Student: The target is a bacterial NAD(P)-dependent short-chain dehydrogenase: MGKLEGKVAVITGGSSGMALASAMLFVEEGAYVFITGRKQEQLDEAVKLIGRNVTGVRGDAANLDDLDRLFDTVKREKGKIDVLFATLARARPPHWARLPSSTSMRPST

The starting binder is a 78-residue minibinder: DPDLSPGKLELIEFVPDDDGTAVYVFNLKYSPHLYIIVSVHAPAGDSDSRERREEAWRMAQEKIDDLARRFNRYFPSQ

Predicted structure:
Amino acid sequence: MGKLEGKVAVITGGSSGMALASAMLFVEEGAYVFITGRKQEQLDEAVKLIGRNVTGVRGDAANLDDLDRLFDTVKREKGKIDVLFATLARARPPHWARLPSSTSMRPST
Amino acid sequence: DPDLSPGKLELIEFVPDDDGTAVYVFNLKYSPHLYIIVSVHAPAGDSDSRERREEAWRMAQEKIDDLARRFNRYFPSQ
Repeated sequence: MGKLEGKVAVITGGSSGMALASAMLFVEEGAYVFITGRKQEQLDEAVKLIGRNVTGVRGDAANLDDLDRLFDTVKREKGKIDVLFATLARARPPHWARLPSSTSMRPST
Repeated sequence: DPDLSPGKLELIEFVPDDDGTAVYVFNLKYSPHLYIIVSVHAPAGDSDSRERREEAWRMAQEKIDDLARRFNRYFPSQ
């Protein structure tokens, strides 16, 4: 049972960093996520890493035409958005959003 | 066009960088059914951090205005 079961989230920049970490947590909690990224290869890897309940939509959320296309896609496929996480594209995520190392150092909740 | 002034944009995360900038993450409950979370990259303050925080807040507000305008075209039952 997940806290976000039945919810639809849109997470811009979800191919890396904080946005990717957020997308993975959202899916773990039962959400369906749409992620964006400028580079198709990074986006494909992120979709593969998340593994389920995810759609990648290539684009730059700072570009309004790309944002329109993203919203149109989500409307056609899911008909709603419950969480819109609009992050700037960055090379460095916040410390809490960094991908964990290969060790099992993730904090337990 | 006053339909959706940002309500209480709450700063929920601040991530300083080595170069005097930071990422500011703001959360807004936009409607009963939608949360908008926005991040902005802006100068980090030292002795005047309040002014830098307010500057980042204005940048986040502008981003939210753009998002809300587009969102409402596609999900008008918001």

Where do they meet?

Tutor: The binder's third strand pairs with the target strand running from Val83, while its helix lies against the target helix bearing Asp68, Phe71 and Lys75. All structures and outcomes here are a model's predictions, plausible but never measured. Each step is compared with the parent sequence, the best design so far.

Student: What comes of swapping the binder's Glu13 to Ile, His33 to Phe, Leu34 to Asn and Lys63 to Arg?

Tutor: A large predicted loss, with no reliable pose. Polar Asn may poorly replace Leu34 against the target's Ile81 and Val83, but no swap is isolated.

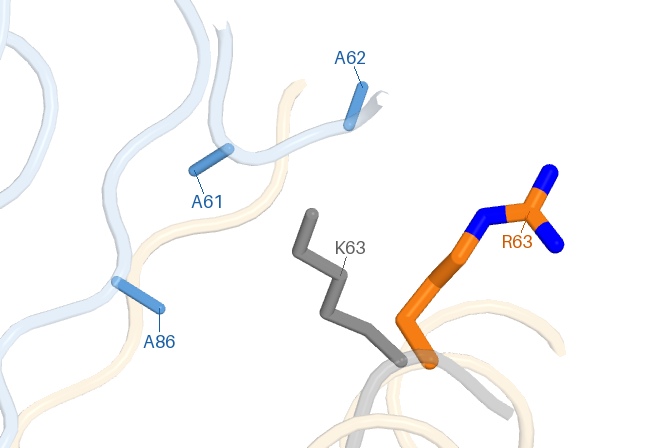
Lys63 to Arg near target Ala61, Ala62 and Ala86, with the old side chain gray, the new orange and target residues blue. Dashes in these pictures mark polar contacts in a single prediction; some don't hold up in repeat predictions, and the text doesn't count them.

Student: And Val15 to Ala, Asp17 to Glu, Leu67 to Phe and Phe71 to Tyr?

Tutor: Strongly disfavored by the calculation, which cannot place the binder confidently. Phe might crowd the spot where binder Leu67 meets the target's Leu84 and Ala86.

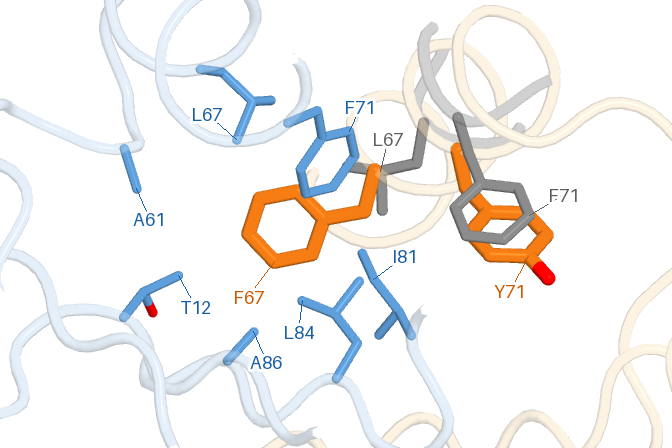
Leu67 to Phe and Phe71 to Tyr near target Leu67, Phe71, Ile81 and Leu84.

Student: Ile37 to Leu with Arg70 to Trp?

Tutor: Essentially a tie in silico, so the parent sequence stays. Leu keeps the strand's backbone hydrogen bonds. Trp forfeits the salt bridge to target Asp68 but covers the same helix patch, which may compensate.

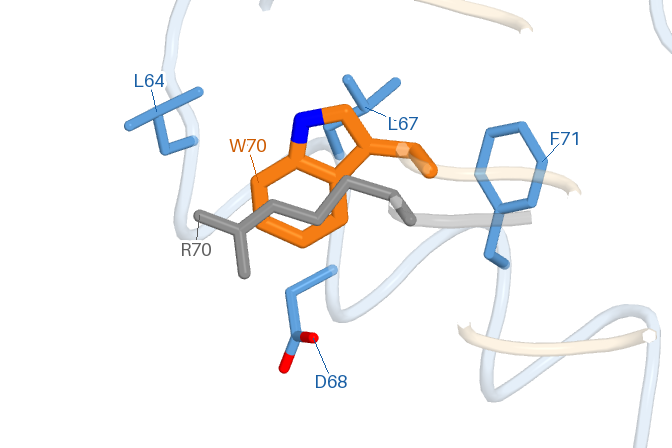
Arg70 to Trp beside target Leu64, Leu67, Asp68 and Phe71.

Student: Val23 to Leu, His33 to Gln, His41 to Ile and Tyr74 to Phe?

Tutor: This underperforms in silico. Phe keeps Tyr74's contacts, while Ile gives up His41's hold on target Arg90 for a backbone bond to Ala91. The contacts leave the cause unclear.

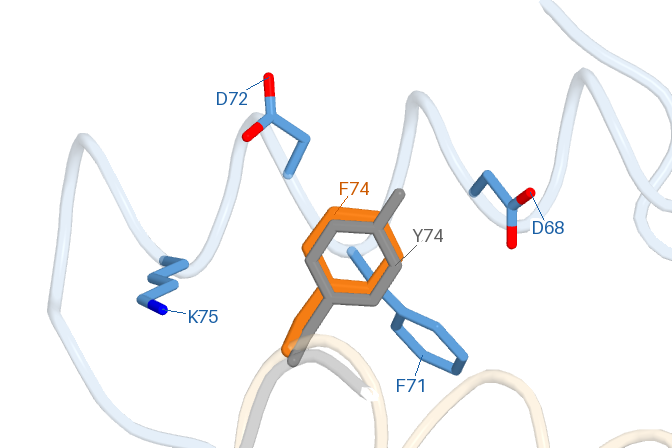
Tyr74 to Phe against target Asp68, Phe71, Asp72 and Lys75.

Student: What about Glu13 to Arg, Val23 to Asp, Tyr35 to Lys and Val38 to Glu?

Tutor: A predicted loss. The binder shifts, its position 35 stops pairing with the target's Asp82 and Leu84, and its Leu34 leaves target Ile81 and Val83. Disturbing this end of the strand is probably costly.

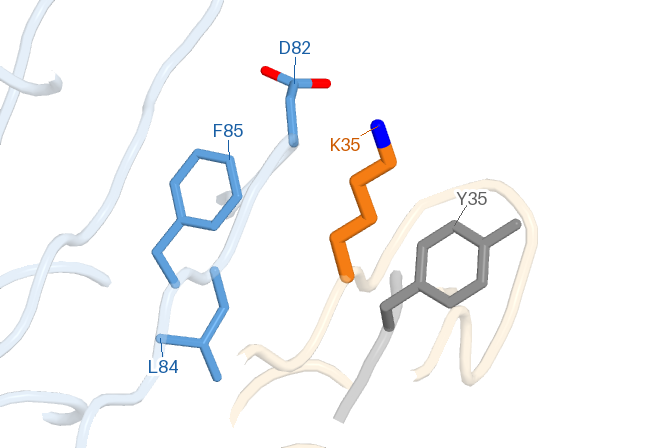
Tyr35 to Lys near target Asp82, Leu84 and Phe85.

Student: His41 to Met and Ala42 to Leu?

Tutor: The calculation favors this pair, which becomes the parent sequence. His41 hydrogen-bonds to target Arg90; Met instead makes backbone bonds to Leu88 and Arg90 and rests against Ala89. Leu42 only grazes the target. Longer strand pairing plausibly explains the gain.

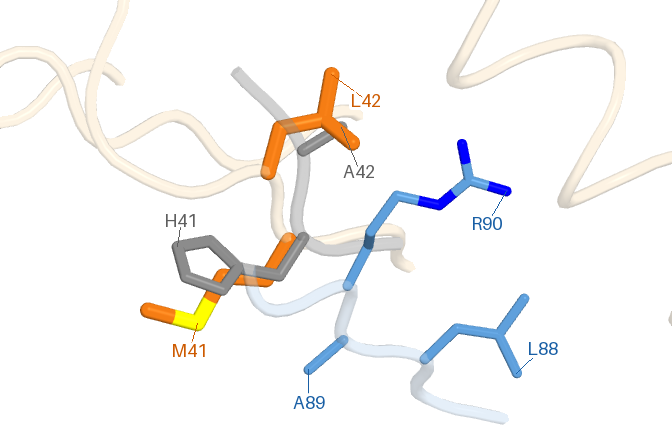
His41 to Met and Ala42 to Leu along target Leu88, Ala89 and Arg90.

Student: Tyr35 to Arg, Ser39 to Met, Pro43 to Asp and Phe71 to Tyr?

Tutor: A predicted gain, and all four carry forward. The pose shifts, and Met39 keeps Ser's backbone bonds while reaching the target's Met18 beside Phe85, a greasy surface that should suit it. Asp43 touches target Ala91, while Arg35 and Tyr71 retain their predecessors' contacts. The credit cannot be divided.

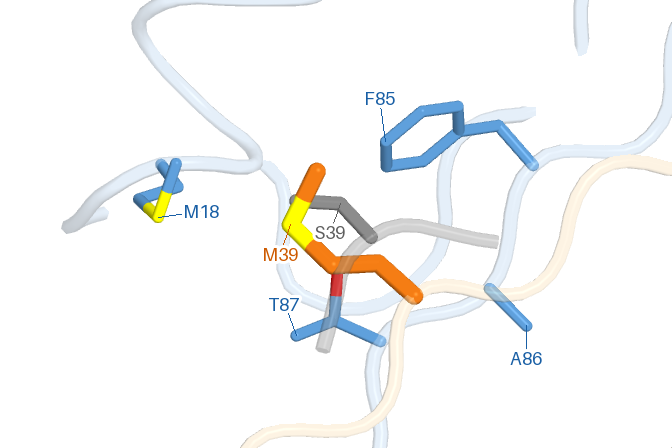
Ser39 to Met among target Met18, Phe85, Ala86 and Thr87.

Student: Met41 to Glu, Asp46 to Gly, Arg70 to Phe and Phe75 to Ile?

Tutor: No appreciable predicted change, so none is kept. Glu41 loses side-chain packing but preserves the backbone bonds, Phe70 covers Arg's patch without its salt bridge, and Ile75 still touches target Lys75, Lys80 and Ile81.

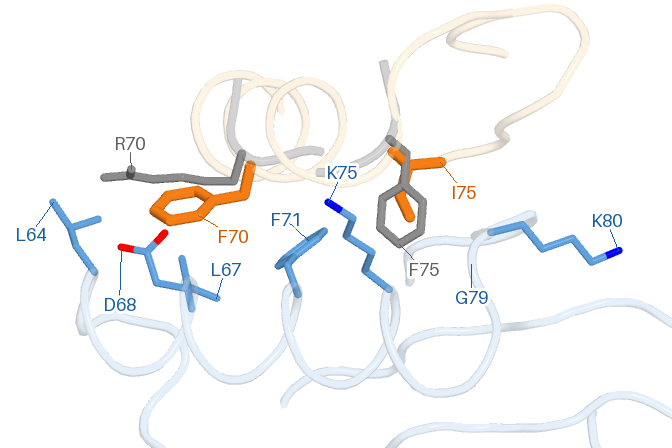
Arg70 to Phe and Phe75 to Ile near target Asp68, Phe71, Lys75 and Lys80.

Student: Ile36 to Ala, Tyr71 to Val, Arg73 to Lys and Tyr74 to Leu?

Tutor: That underperforms badly in silico. Ala36 hardly reaches target Leu84, and Leu74 loses target Asp68. Although Val71 finds new neighbors, shrinking several side chains may leave the interface loosely filled.

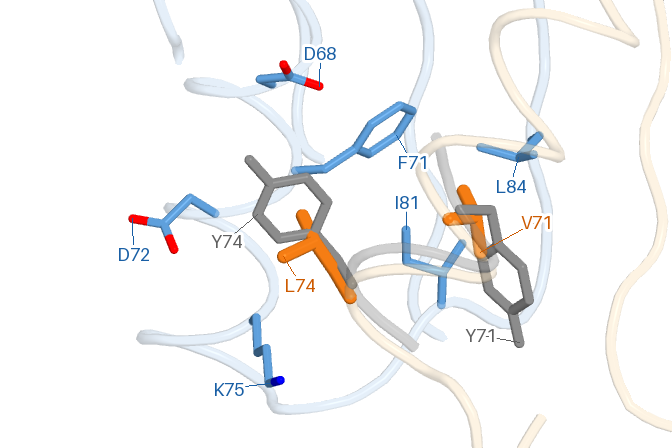
Tyr74 to Leu and Tyr71 to Val near target Asp68, Phe71, Ile81 and Leu84.

Student: Asp19 to Ser, Ile36 to Glu, Gly45 to Asn and Lys63 to Phe?

Tutor: The predicted loss is large, and no dependable pose emerges. Glu36 would put charge against the target's hydrophobic Leu84, and a rigid Phe63 might fit poorly by its Ala86 and Leu88.

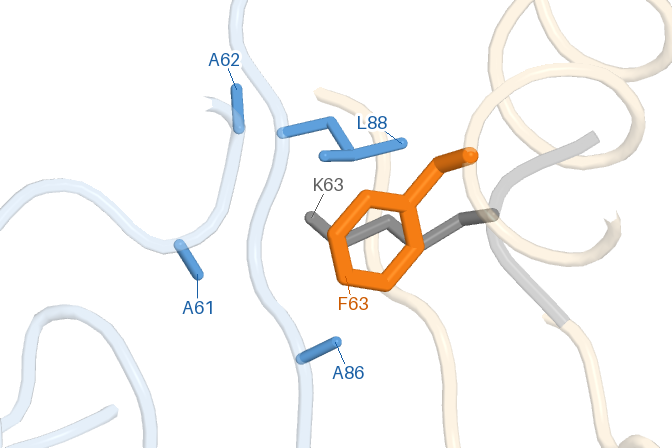
Lys63 to Phe near target Ala61, Ala62, Ala86 and Leu88.

Student: Arg35 to Asp, Asp43 to Pro, Ser47 to Leu and Tyr74 to Lys?

Tutor: This outperforms the parent sequence in silico and replaces it. Lys74 keeps Tyr's contacts and adds a salt bridge to target Asp72, a likely contributor on this acidic helix face. Asp35 pairs through its backbone as Arg does, while Pro43 and Leu47 offer little contact.

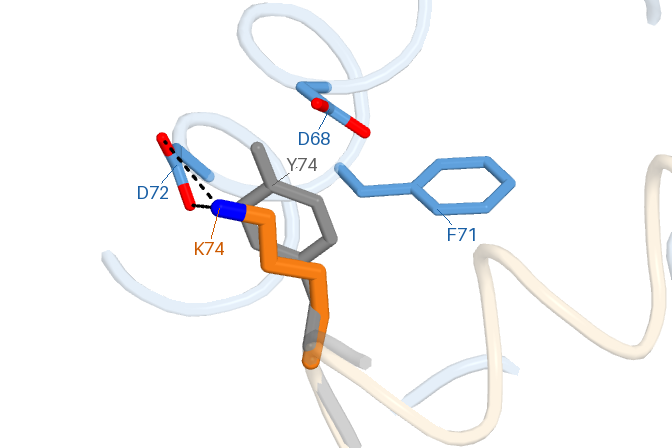
Tyr74 to Lys facing target Asp68, Phe71 and Asp72.

Student: Met39 to Ala, Met41 to Glu, Asp46 to Gly and Arg70 to Phe?

Tutor: Disfavored by the calculation. Both methionines' contacts with target Met18 vanish, though the backbone bonds survive. The other three swaps appear in an earlier neutral step, which points toward Ala39, but the parent sequence differs.

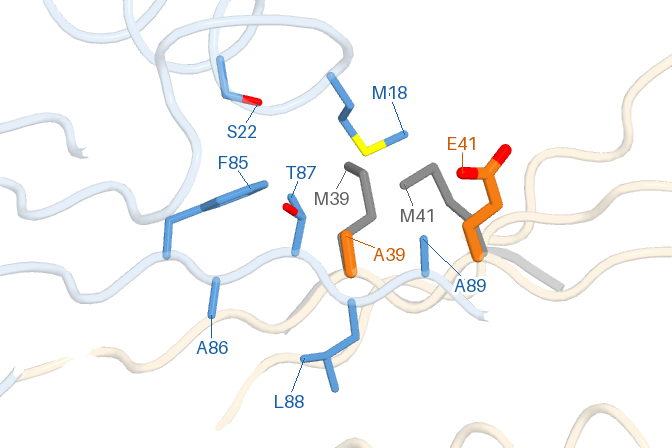
Met39 to Ala and Met41 to Glu near target Met18, Phe85, Thr87 and Ala89.

Student: Val40 to Phe, Leu47 to Ser, Glu51 to Tyr and Phe75 to Tyr?

Tutor: A steep predicted loss. Tyr75 gains hydrogen bonds to the target backbone but leaves Gly79. Phe40 still touches target Leu88, while binder Val38 no longer does. Added bulk may unsettle the fit.

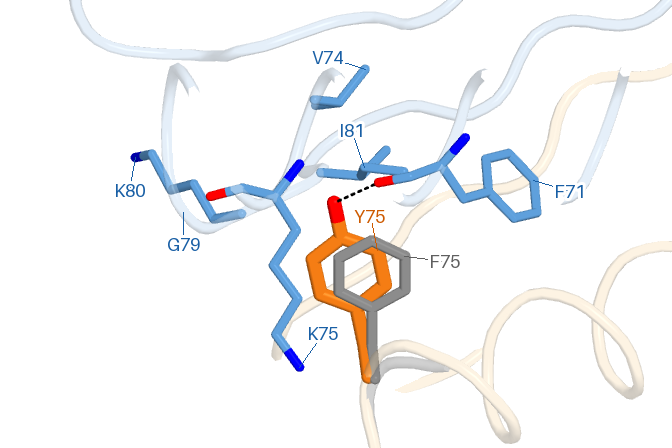
Phe75 to Tyr near target Phe71, Lys75, Gly79 and Ile81.

Student: Leu34 to Met, Asp35 to Asn, Ile36 to Leu and Arg70 to Phe?

Tutor: The variant underperforms in silico. Met34 loses Leu's contacts with target Val83 and Leu84, and Phe70 drops the salt bridge to target Asp68. Since Phe70 also occurs in a neutral step, Met34 is the likelier suspect.

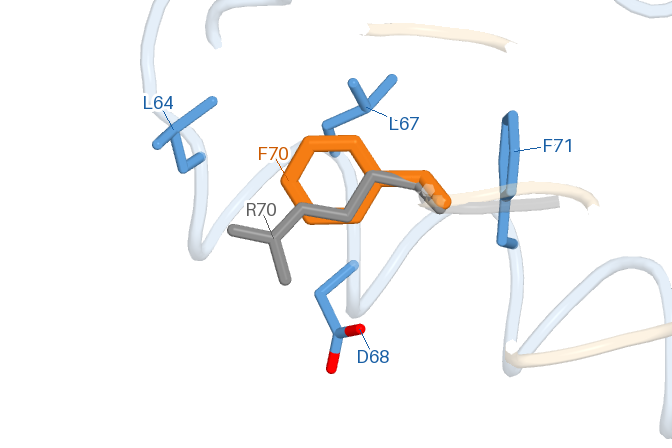
Arg70 to Phe against target Leu64, Leu67, Asp68 and Phe71.

Student: Leu34 to Asn, Asp46 to Thr, Met59 to Leu and Phe75 to Leu?

Tutor: The calculation heavily disfavors this and finds no trustworthy pose. Asn34 again accompanies a collapse, suggesting that position needs its hydrophobic side chain, though Leu75 could also contribute.

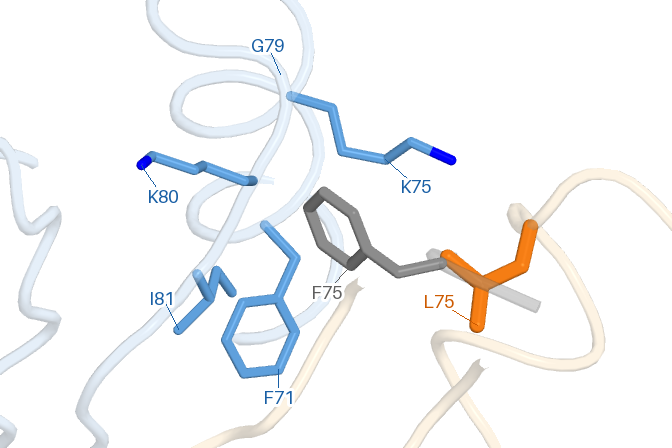
Phe75 to Leu near target Lys75, Gly79, Lys80 and Ile81.

Student: Leu34 to Lys, Met39 to Phe, Asp46 to Trp and Met59 to Gln?

Tutor: The result is a large predicted loss. Lys34 has no lasting contact, and the strand slips by two residues: Phe39 pairs with target Leu84 and Ala86, whereas Met pairs with Ala86 and Leu88. Losing Leu34 may permit that slide.

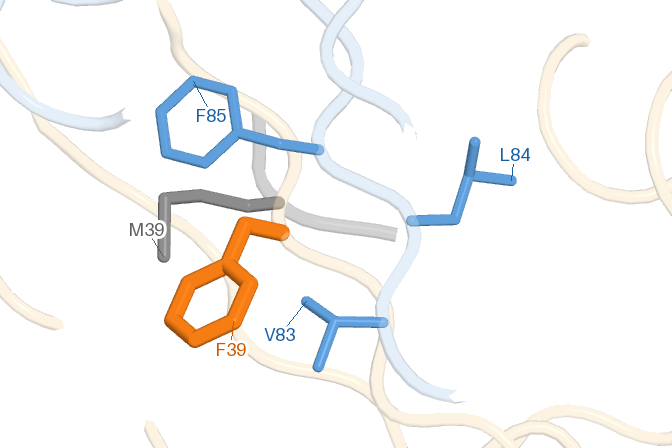
Met39 to Phe beside target Val83, Leu84 and Phe85.

Student: Ile37 to Phe, Glu51 to Arg, Leu67 to Ile and Phe75 to His?

Tutor: It underperforms by a wide margin in silico. Phe37 keeps Ile's contacts, but His75 trades all of Phe's packing for a hydrogen bond to target Lys75, and binder Leu34 loses some neighbors. Poorer nonpolar coverage is a plausible cause.

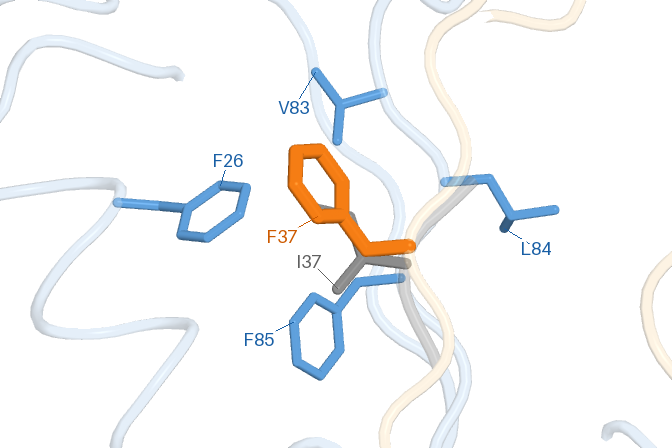
Ile37 to Phe near target Phe26, Val83, Leu84 and Phe85.

Student: Which design is best overall?

Tutor: The one carrying Asp35, Met39, Met41, Leu42, Leu47, Tyr71 and Lys74, which far outperforms the start in silico and has a confidently modelled interface: DPDLSPGKLELIEFVPDDDGTAVYVFNLKYSPHLDIIVMVMLPAGDLDSRERREEAWRMAQEKIDDLARRYNRKFPSQ

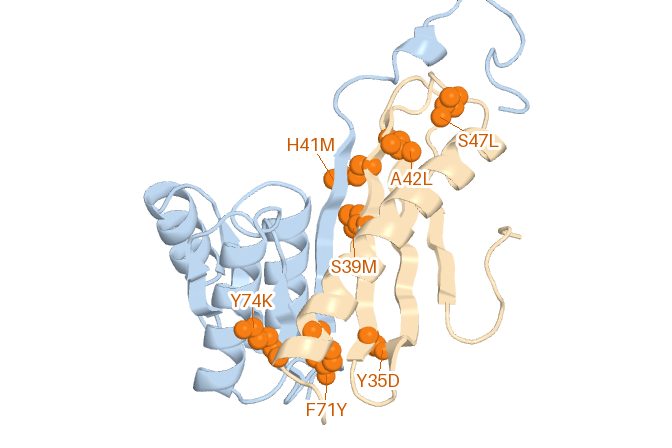
The final complex, with the target pale blue, the binder pale orange and side chains changed from the start as orange spheres.

Student: So what does this target want?

Tutor: The predictions favor a binder strand paired in register along target Asp82 to Arg90. It carries Leu34, Ile36 and Ile37 against the target's Ile81 to Phe85 stretch, and flexible, hydrophobic methionines at 39 and 41 reaching target Met18. Position 35 pairs through its backbone and accepts either charge.

On the binder helix, they favor Arg or another large side chain at 70 over target Leu64 and Phe71, an aromatic at 71 against target Ile81, and Lys74 facing target Asp72. Just beyond, Phe75 covers the target's Gly79 to Ile81 loop, with Ile seemingly tolerated.

They disfavor variants with polar residues at binder position 34, Ala or Glu at 36, Ala or Phe at 39, or Tyr, His or Leu at 75. Because these swaps all come in groups, each individual preference remains an inference.